The target is a 3-keto-disaccharide hydrolase domain-containing protein from Bryobacterales, possibly just one domain of it. The site was a patch of loops and short stretches of strand, mixing glycines, aromatics and charged side chains.

Target sequence: MLYSVAVHRILRPRLLLAILACLAAAAQDARQDSAKAKPGEWQSLFDGKSLQGWRETPFTGHGAVRVEKGQIVLGPGAPMTGITWSGSYPRSNYEVRFEGARLAGGDFFASLTFPVEDSFCTWVTGGWGGDIVGLSSIDGWDASDNETRSYFDFETGRWYSLRLQVTGDRIQAWIDDRPIVDVNIAGRRIGLRLGEIKLSAPLGFASYNTTGALRKIEYRLLRPQ

Starting minibinder, 85 residues: DDRASAEVDGDDLRIRYNGEELRIIELYREPKGANVRFKAKARDRDGREVDVTVNVFPSYFGDDELRMFIYVFGKIFDYRFEFDD

This is the structural model for those sequences.
Amino acid sequence: MLYSVAVHRILRPRLLLAILACLAAAAQDARQDSAKAKPGEWQSLFDGKSLQGWRETPFTGHGAVRVEKGQIVLGPGAPMTGITWSGSYPRSNYEVRFEGARLAGGDFFASLTFPVEDSFCTWVTGGWGGDIVGLSSIDGWDASDNETRSYFDFETGRWYSLRLQVTGDRIQAWIDDRPIVDVNIAGRRIGLRLGEIKLSAPLGFASYNTTGALRKIEYRLLRPQ
Amino acid sequence: DDRASAEVDGDDLRIRYNGEELRIIELYREPKGANVRFKAKARDRDGREVDVTVNVFPSYFGDDELRMFIYVFGKIFDYRFEFDD
Repeated sequence: MLYSVAVHRILRPRLLLAILACLAAAAQDARQDSAKAKPGEWQSLFDGKSLQGWRETPFTGHGAVRVEKGQIVLGPGAPMTGITWSGSYPRSNYEVRFEGARLAGGDFFASLTFPVEDSFCTWVTGGWGGDIVGLSSIDGWDASDNETRSYFDFETGRWYSLRLQVTGDRIQAWIDDRPIVDVNIAGRRIGLRLGEIKLSAPLGFASYNTTGALRKIEYRLLRPQ
Repeated sequence: DDRASAEVDGDDLRIRYNGEELRIIELYREPKGANVRFKAKARDRDGREVDVTVNVFPSYFGDDELRMFIYVFGKIFDYRFEFDD
């Protein structure tokens, strides 16, 4: 009985101090990160030089991912190559923009998987034979089979400006400032296609047997209405 | 409802829109991965010029089908062909 009390007393002070130091460091890091986010201001997700903040998405048969000449290059996979953001990211009331190009291949080159509240969605950019733009998936229907489907003739080697906005009841997207997606999602079931695209969550880019390039990846929080 | 169809014969293409065969003015096969893809400039009976794309491709993994899109007059006409035994 007496020897049990002595052992606990010796160990508890050292353990308590170590725990408090870890919690303090974590709290400081969280405060520093949140102090930089301002609604309406663009925040960069790509430094132009490295994959800092990104991990290679562990797709089966993934191709090479490289950073060169200010670009992230998603080499062709069998079938997919991609990157996933490892940092903090909002789940609603945000906008993301980036530039993308298909450098070679015949399918999607910069499809974006993004958060929608407690779920995820994919903005397909040049899928289904190279020309389909739309959202996968709404009420279980992919971008080739739902109302967000449209045609866009992407020129190989050309850079496009892409922008996506997500609110509680709406998803909008633009290519070269032209509206391409505008859907009311109130009461809709938002999800992902069956398969490995879910590995892109919470925020990820993918190409499908296609060399894609990305640059100028930025997001912002939307101002309160 | 509007309807479109396409017939591919080697490097030739015939396109119908609402029963009218469009007159092909320019035609080329565009390489894009494994797709069978044509771009054409065509003209209807009233002289209206239109761009057409016909794109035939295998569906993604898990699907046993070919798919064909006909892009004409700002519309997508979508056909599915299952692989036969």

Nobody measured binding here, and every structure and outcome came from a structure prediction model. Below, residues numbered above 100 are the target's and the rest are the binder's. Each variant was made from, and compared with, the best design so far.

## Round 1: R37L/F69G

R37, on strand 4, formed salt bridges with D131 and D153, while F69, on strand 6, packed against W128 and I132. The model's output for R37L/F69G was severely impaired binding, with no reliable pose. Leucine cannot pair with aspartates and glycine has no side chain to pack, so either loss could have been responsible.

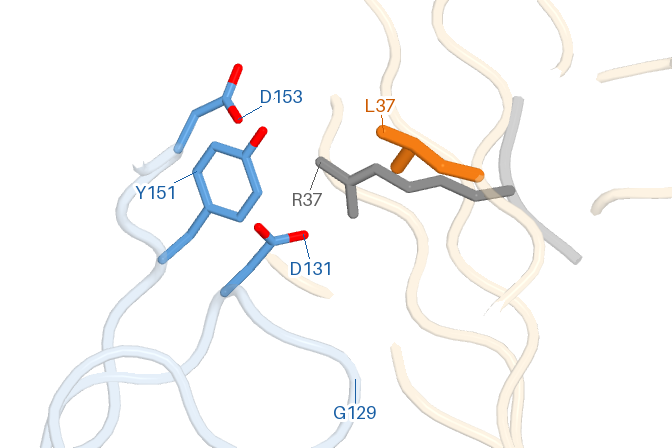
R37L near G129, D131, Y151 and D153, overlaid on the earlier pose, with the old side chain gray, the new one orange and target residues blue. The close-ups each come from a single predicted structure, whose polar contacts are dashed; the text follows the consensus of the predictions, so the two can differ.

## Round 2: N35Q/K39I

Loop residue N35 hydrogen-bonded to the G129 backbone, and K39, on strand 4, paired with D153. Predicted affinity after N35Q/K39I was greatly reduced, and the model could not place the binder confidently. Isoleucine removed a charge, and glutamine may have been too long for the backbone contact.

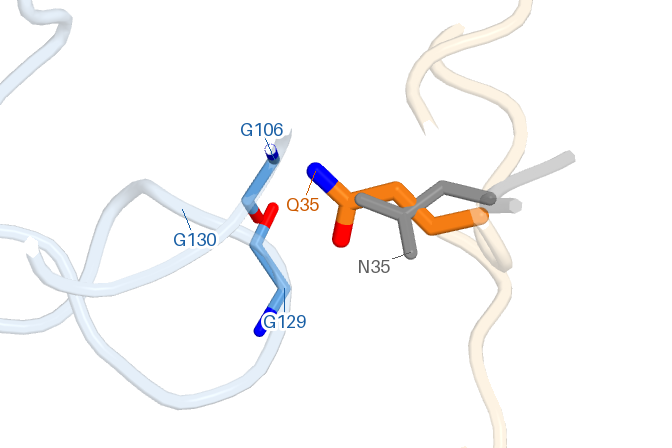
N35Q beside G106, G129 and G130, overlaid on the earlier pose.

## Round 3: K32F/Y71F

Loop residue K32 lay against G106 and paired with D131, but sat near the similarly charged R102. Y71, on strand 6, packed on D131 and Y151. The K32F/Y71F change was predicted to help binding, and this became the best design so far.

F32 rested on R102, G106 and G130, F71 added I132 to its partners, and binder R67 picked up W128. Plausibly, a flat ring suited the exposed glycines and relieved repulsion, while dropping the hydroxyl suited nonpolar I132. Neither mutation was tested alone.

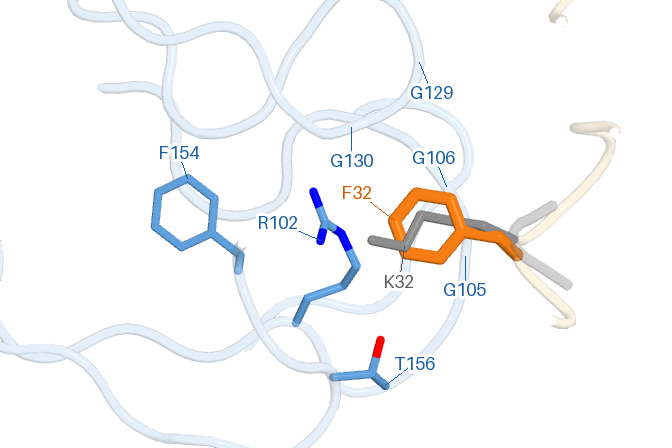
K32F among R102, G105, G106, G129 and G130.

## Round 4: K39L/F71S

K39 paired with D153, and F71 covered D131, I132 and Y151. For binding, K39L/F71S was predicted to be highly detrimental, and no dependable pose emerged. Losing a salt bridge and a large packing surface together was probably too much.

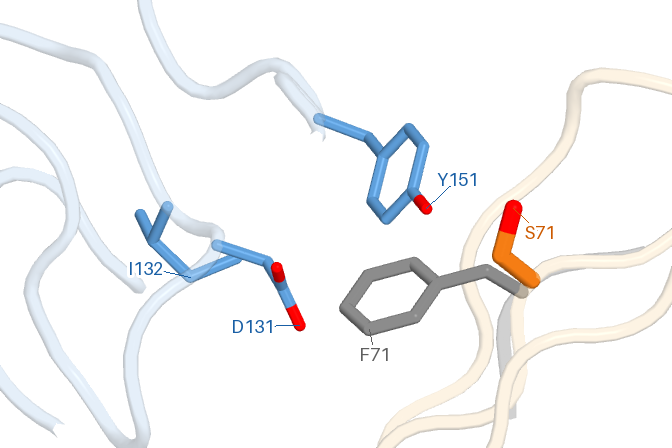
F71S with D131, I132 and Y151, overlaid on the earlier pose.

## Round 5: G33E/R80N

Loop residue G33 only grazed G105 and G106, while R80, on strand 7, formed a salt bridge with D145. Following G33E/R80N, modelled binding was sharply reduced. The binder sat differently, with E33 pairing with R189, outside the original site, and N80 finding no consistent partner. The new bridge apparently could not make up for the old arrangement.

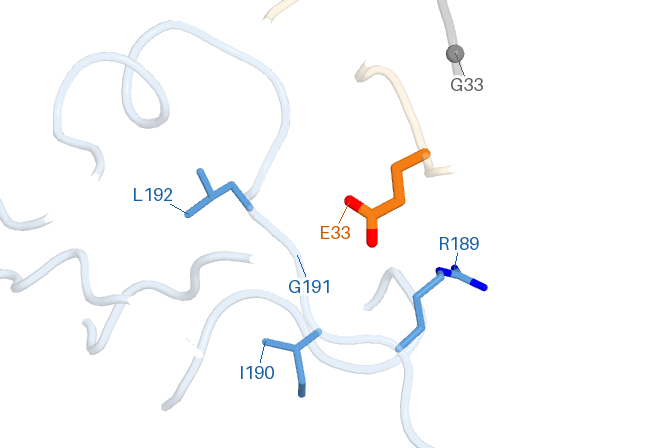
G33E near R189, I190, G191 and L192, with the old binder overlaid on the new pose.

## Round 6: N35S/N55R

N35 now hydrogen-bonded to the backbones of G106 and G129, and N55, on strand 5, to that of G129. So here's the deal with N35S/N55R: it was predicted to bind worse.

R55 kept its hydrogen bond, packed on G129 and gained a salt bridge with D131. However, S35 hardly reached G129, and binder Y60 lost F108. The weaker hold on the glycine backbones may have outweighed the extra charge pair.

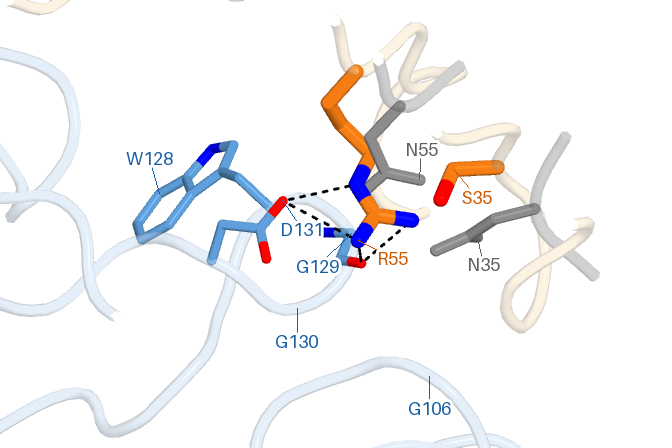
N55R and N35S around G106, W128, G129, G130 and D131.

## Round 7: N35D/R37A

N35 bonded to the two glycine backbones, and R37 bridged D131 and D153. The model indicated badly impaired binding for N35D/R37A and offered no trustworthy pose. Adding an acid while removing a base likely made this face a poor match for the target's aspartates.

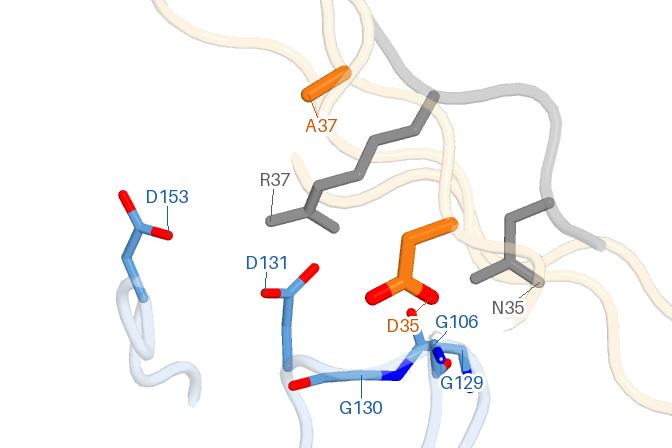
N35D and R37A with G106, G129, D131 and D153, overlaid on the earlier pose.

## Round 8: F61L/R80F

Loop residue F61 hydrogen-bonded to Y208 through its own backbone, and R80 paired with D145. Computed affinity after F61L/R80F fell steeply, with the binder's placement left uncertain. Leucine could in principle make the same backbone bond, so I would suspect the lost charge first.

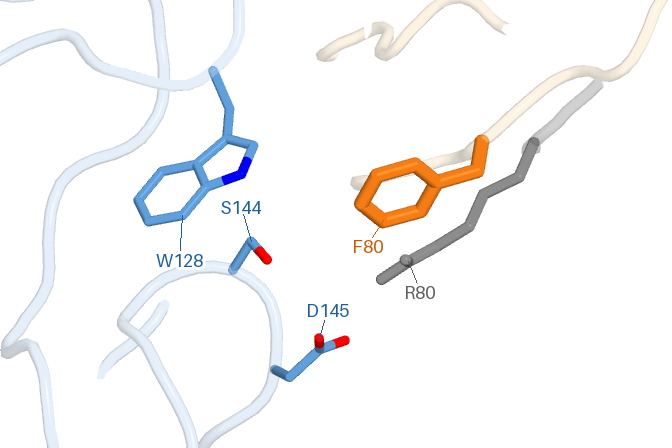
R80F near W128, S144 and D145, overlaid on the earlier pose.

## Round 9: F32L/K39E

F32 lay on R102, G106 and G130, and K39 paired with D153. The F32L/K39E change was predicted to hurt binding badly, and no convincing complex formed. Glutamate probably turned attraction to D153 into repulsion, which makes leucine's own effect hard to judge.

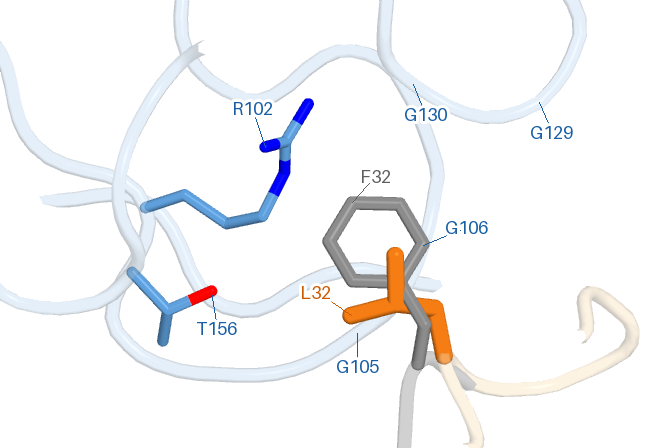
F32L with R102, G106 and G130, overlaid on the earlier pose.

## Round 10: T53V/F61M

T53, on strand 5, hydrogen-bonded to Y151, and F61 had its backbone bond to Y208. For binding, T53V/F61M came out roughly neutral in the model, and it was not kept. V53 only brushed D131 and Y151, M61 had no lasting contact, and binder N55 gained a hydrogen bond to D131. Both old bonds seemed dispensable, though the new one may have compensated.

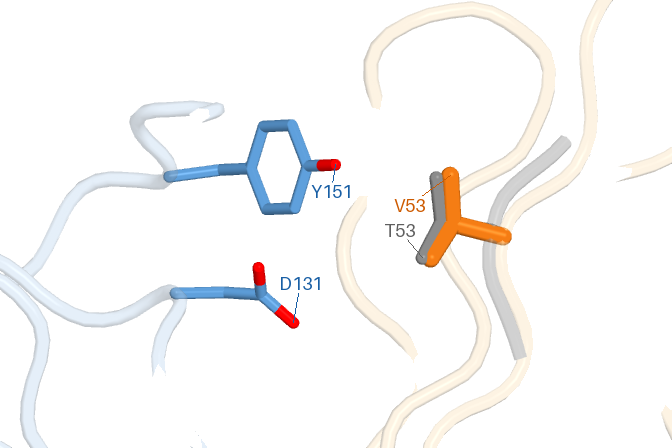
T53V next to D131 and Y151.

## Round 11: N55H/I76A

N55 bonded to the G129 backbone, while I76, on strand 7, packed against R149, S150 and Y151. Following N55H/I76A, predicted binding was much weaker.

H55 held on to G129 and added a hydrogen bond to D131, but A76 reached only Y151. The pose shifted, and binder F71 lost I132. Alanine was perhaps too small to support this edge of the interface.

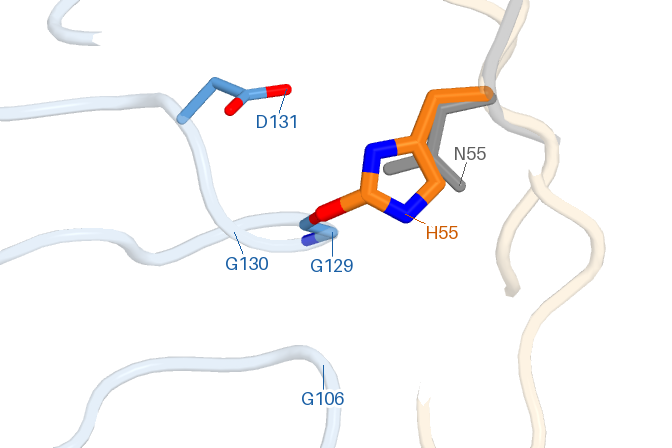
N55H near G106, G129, G130 and D131, with the old binder overlaid on the new pose.

## Round 12: N35H/R80S

N35 bonded to G106 and G129, and R80 to D145. The N35H/R80S variant was expected to bind far worse. H35 leaned on G129 without either hydrogen bond, and S80 had no stable partner. Binder residues F32, Y60 and R67 also lost R102, F108 and W128, respectively, suggesting that the fit had loosened broadly.

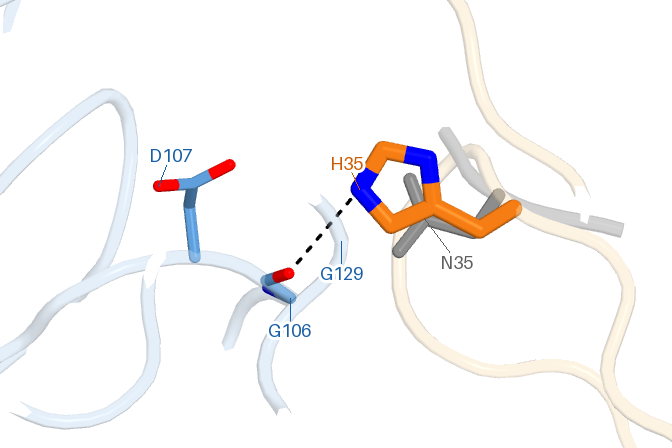
N35H beside G106, D107 and G129.

## Round 13: R37E/F71L

R37 paired with D131 and D153, and F71 packed on D131, I132 and Y151. Model output for R37E/F71L showed heavily impaired binding and no settled pose. An acid facing two aspartates was the likelier culprit, though the smaller leucine may also have cost packing.

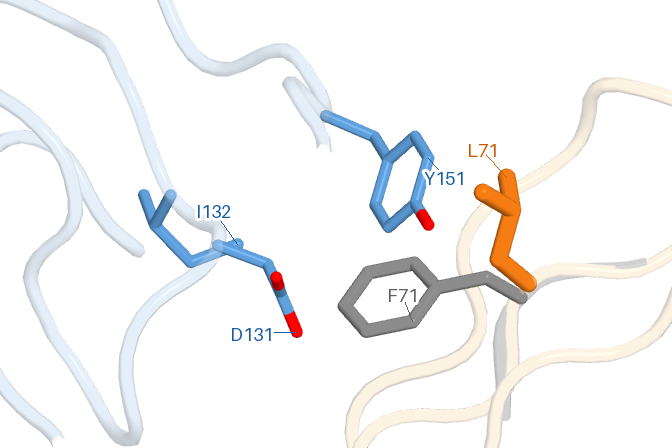
F71L with D131, I132 and Y151, overlaid on the earlier pose.

## Round 14: Y60R/D78Q

Loop residue Y60 packed against D107, F108, W128 and Y208, hydrogen-bonding to D107 and the W128 backbone. D78, on strand 7, paired with R149 but sat near the acidic D145. Predicted affinity after Y60R/D78Q dropped a long way, without a credible pose. Arginine presumably fitted the aromatic cluster poorly, and glutamine gave up a salt bridge.

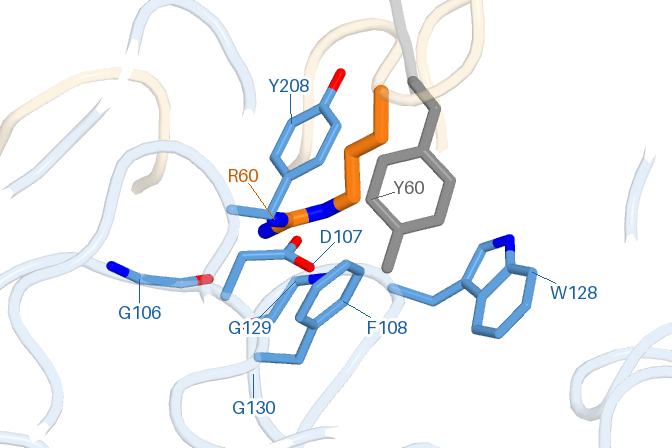
Y60R among D107, F108, W128 and Y208, overlaid on the earlier pose.

## Round 15: R37V/Y60L

R37 held the two aspartates, and Y60 nestled among D107 and the aromatics. The R37V/Y60L change hurt modelled binding severely, leaving the pose unresolved. Both replacements were hydrophobic, but neither could reproduce the polar bonds, which probably mattered.

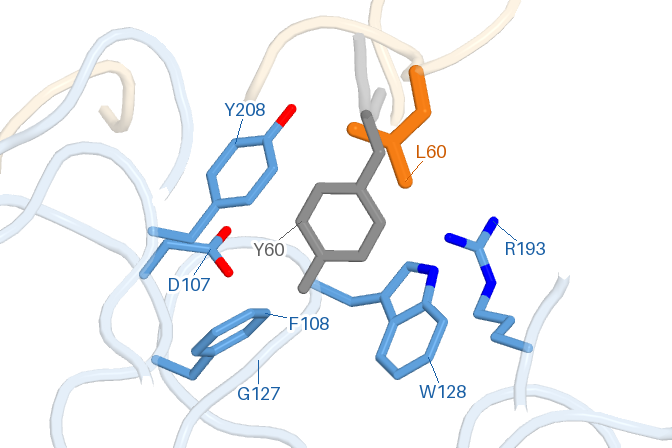
Y60L among D107, F108, W128 and Y208, overlaid on the earlier pose.

## Round 16: F71R/I76N

F71 and I76 both packed on Y151, with F71 also covering D131 and I132, and I76 covering R149 and S150. For binding, F71R/I76N was computed to be detrimental.

R71 only skimmed D153, and N76 kept just Y151. Binder F69 traded W128 and I132 for D131 and Y151. This patch seemed to prefer nonpolar bulk, despite the acids nearby.

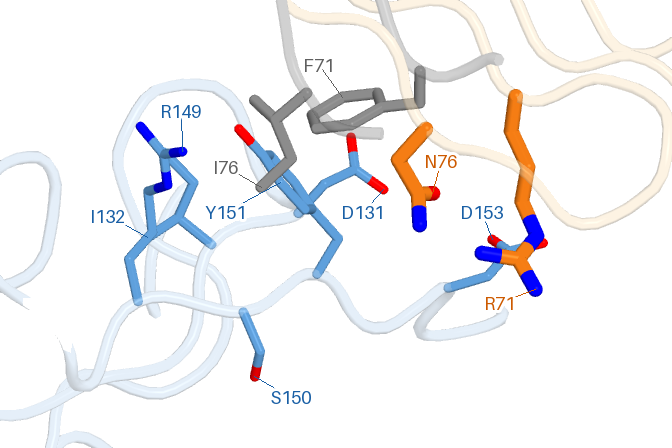
F71R and I76N around D131, I132, R149, S150, Y151 and D153.

## Round 17: N35T/V56I

N35 bonded to the G106 and G129 backbones, while V56, on strand 5, had no regular contact with the target. Following N35T/V56I, predicted binding was enhanced, making this the best design so far.

T35 lost the G106 bond but both hydrogen-bonded to and packed on G129, a combination that neither serine nor histidine had managed. I56 still made no steady contact, though it could have acted through the binder's fold, so the credit cannot be assigned. Binder N55 also bonded to D131, as it had in rounds 10 and 12 without any overall gain.

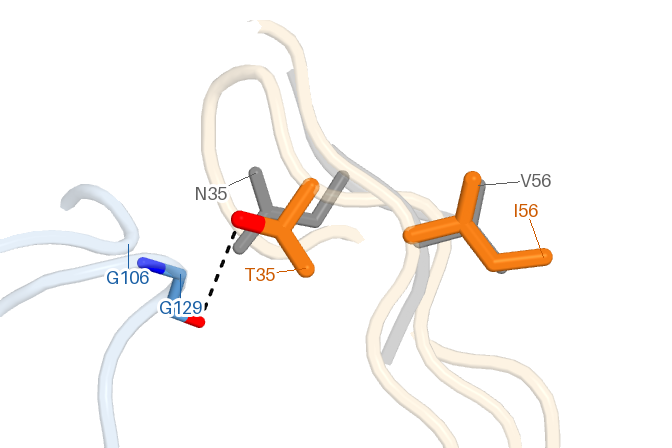
N35T and V56I with G106 and G129.

## Round 18: F57T/F61D

F57, on strand 5, packed on W128 and G129, and F61 bonded through its backbone to Y208. The F57T/F61D variant was predicted to bind far worse, with no pose the model trusted. Since M61 had been tolerated, losing the F57 ring was a plausible cause, although a new acid at 61 could also have interfered.

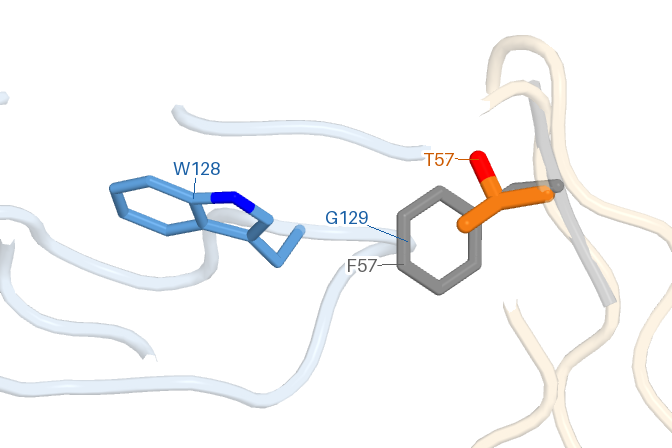
F57T against W128 and G129, overlaid on the earlier pose.

## What the target wants

The best design overall came from round 17 and carried K32F/N35T/V56I/Y71F. It was predicted to bind better than the start, with a confidently modelled interface.

Final sequence: DDRASAEVDGDDLRIRYNGEELRIIELYREPFGATVRFKAKARDRDGREVDVTVNIFPSYFGDDELRMFIFVFGKIFDYRFEFDD

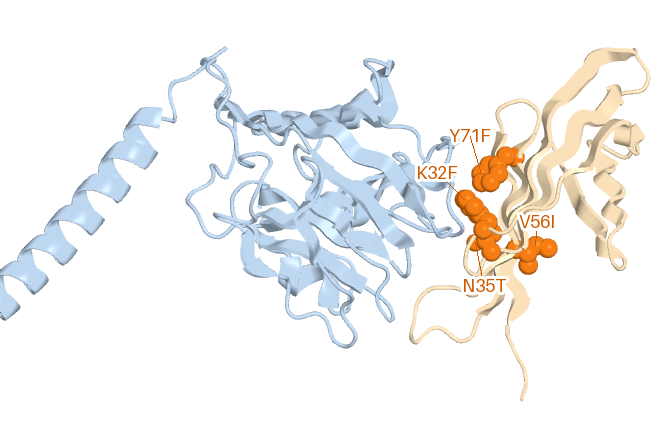
The final complex, with the target pale blue, the binder pale orange and side chains that differ from the start as orange spheres.

All mutations came in pairs, so advice on single positions is inference. The predictions favored positive side chains at binder positions 37, 39 and 80, facing D131, D153 and D145. Every variant that replaced one fared far worse.

They also favored broad packing: F32 over R102 and the glycines, F57 and F69 on W128, Y60 in the aromatic cluster, and F71 and I76 around Y151. Against the G129 backbone, compact hydrogen bonders did best, namely threonine at 35 and asparagine at 55. Positions 53 and 61 tolerated valine and methionine.

By these predictions, avoid putting acids opposite the target's aspartates, shrinking the packing residues or making them polar, and chasing a new salt bridge at the expense of the existing fit.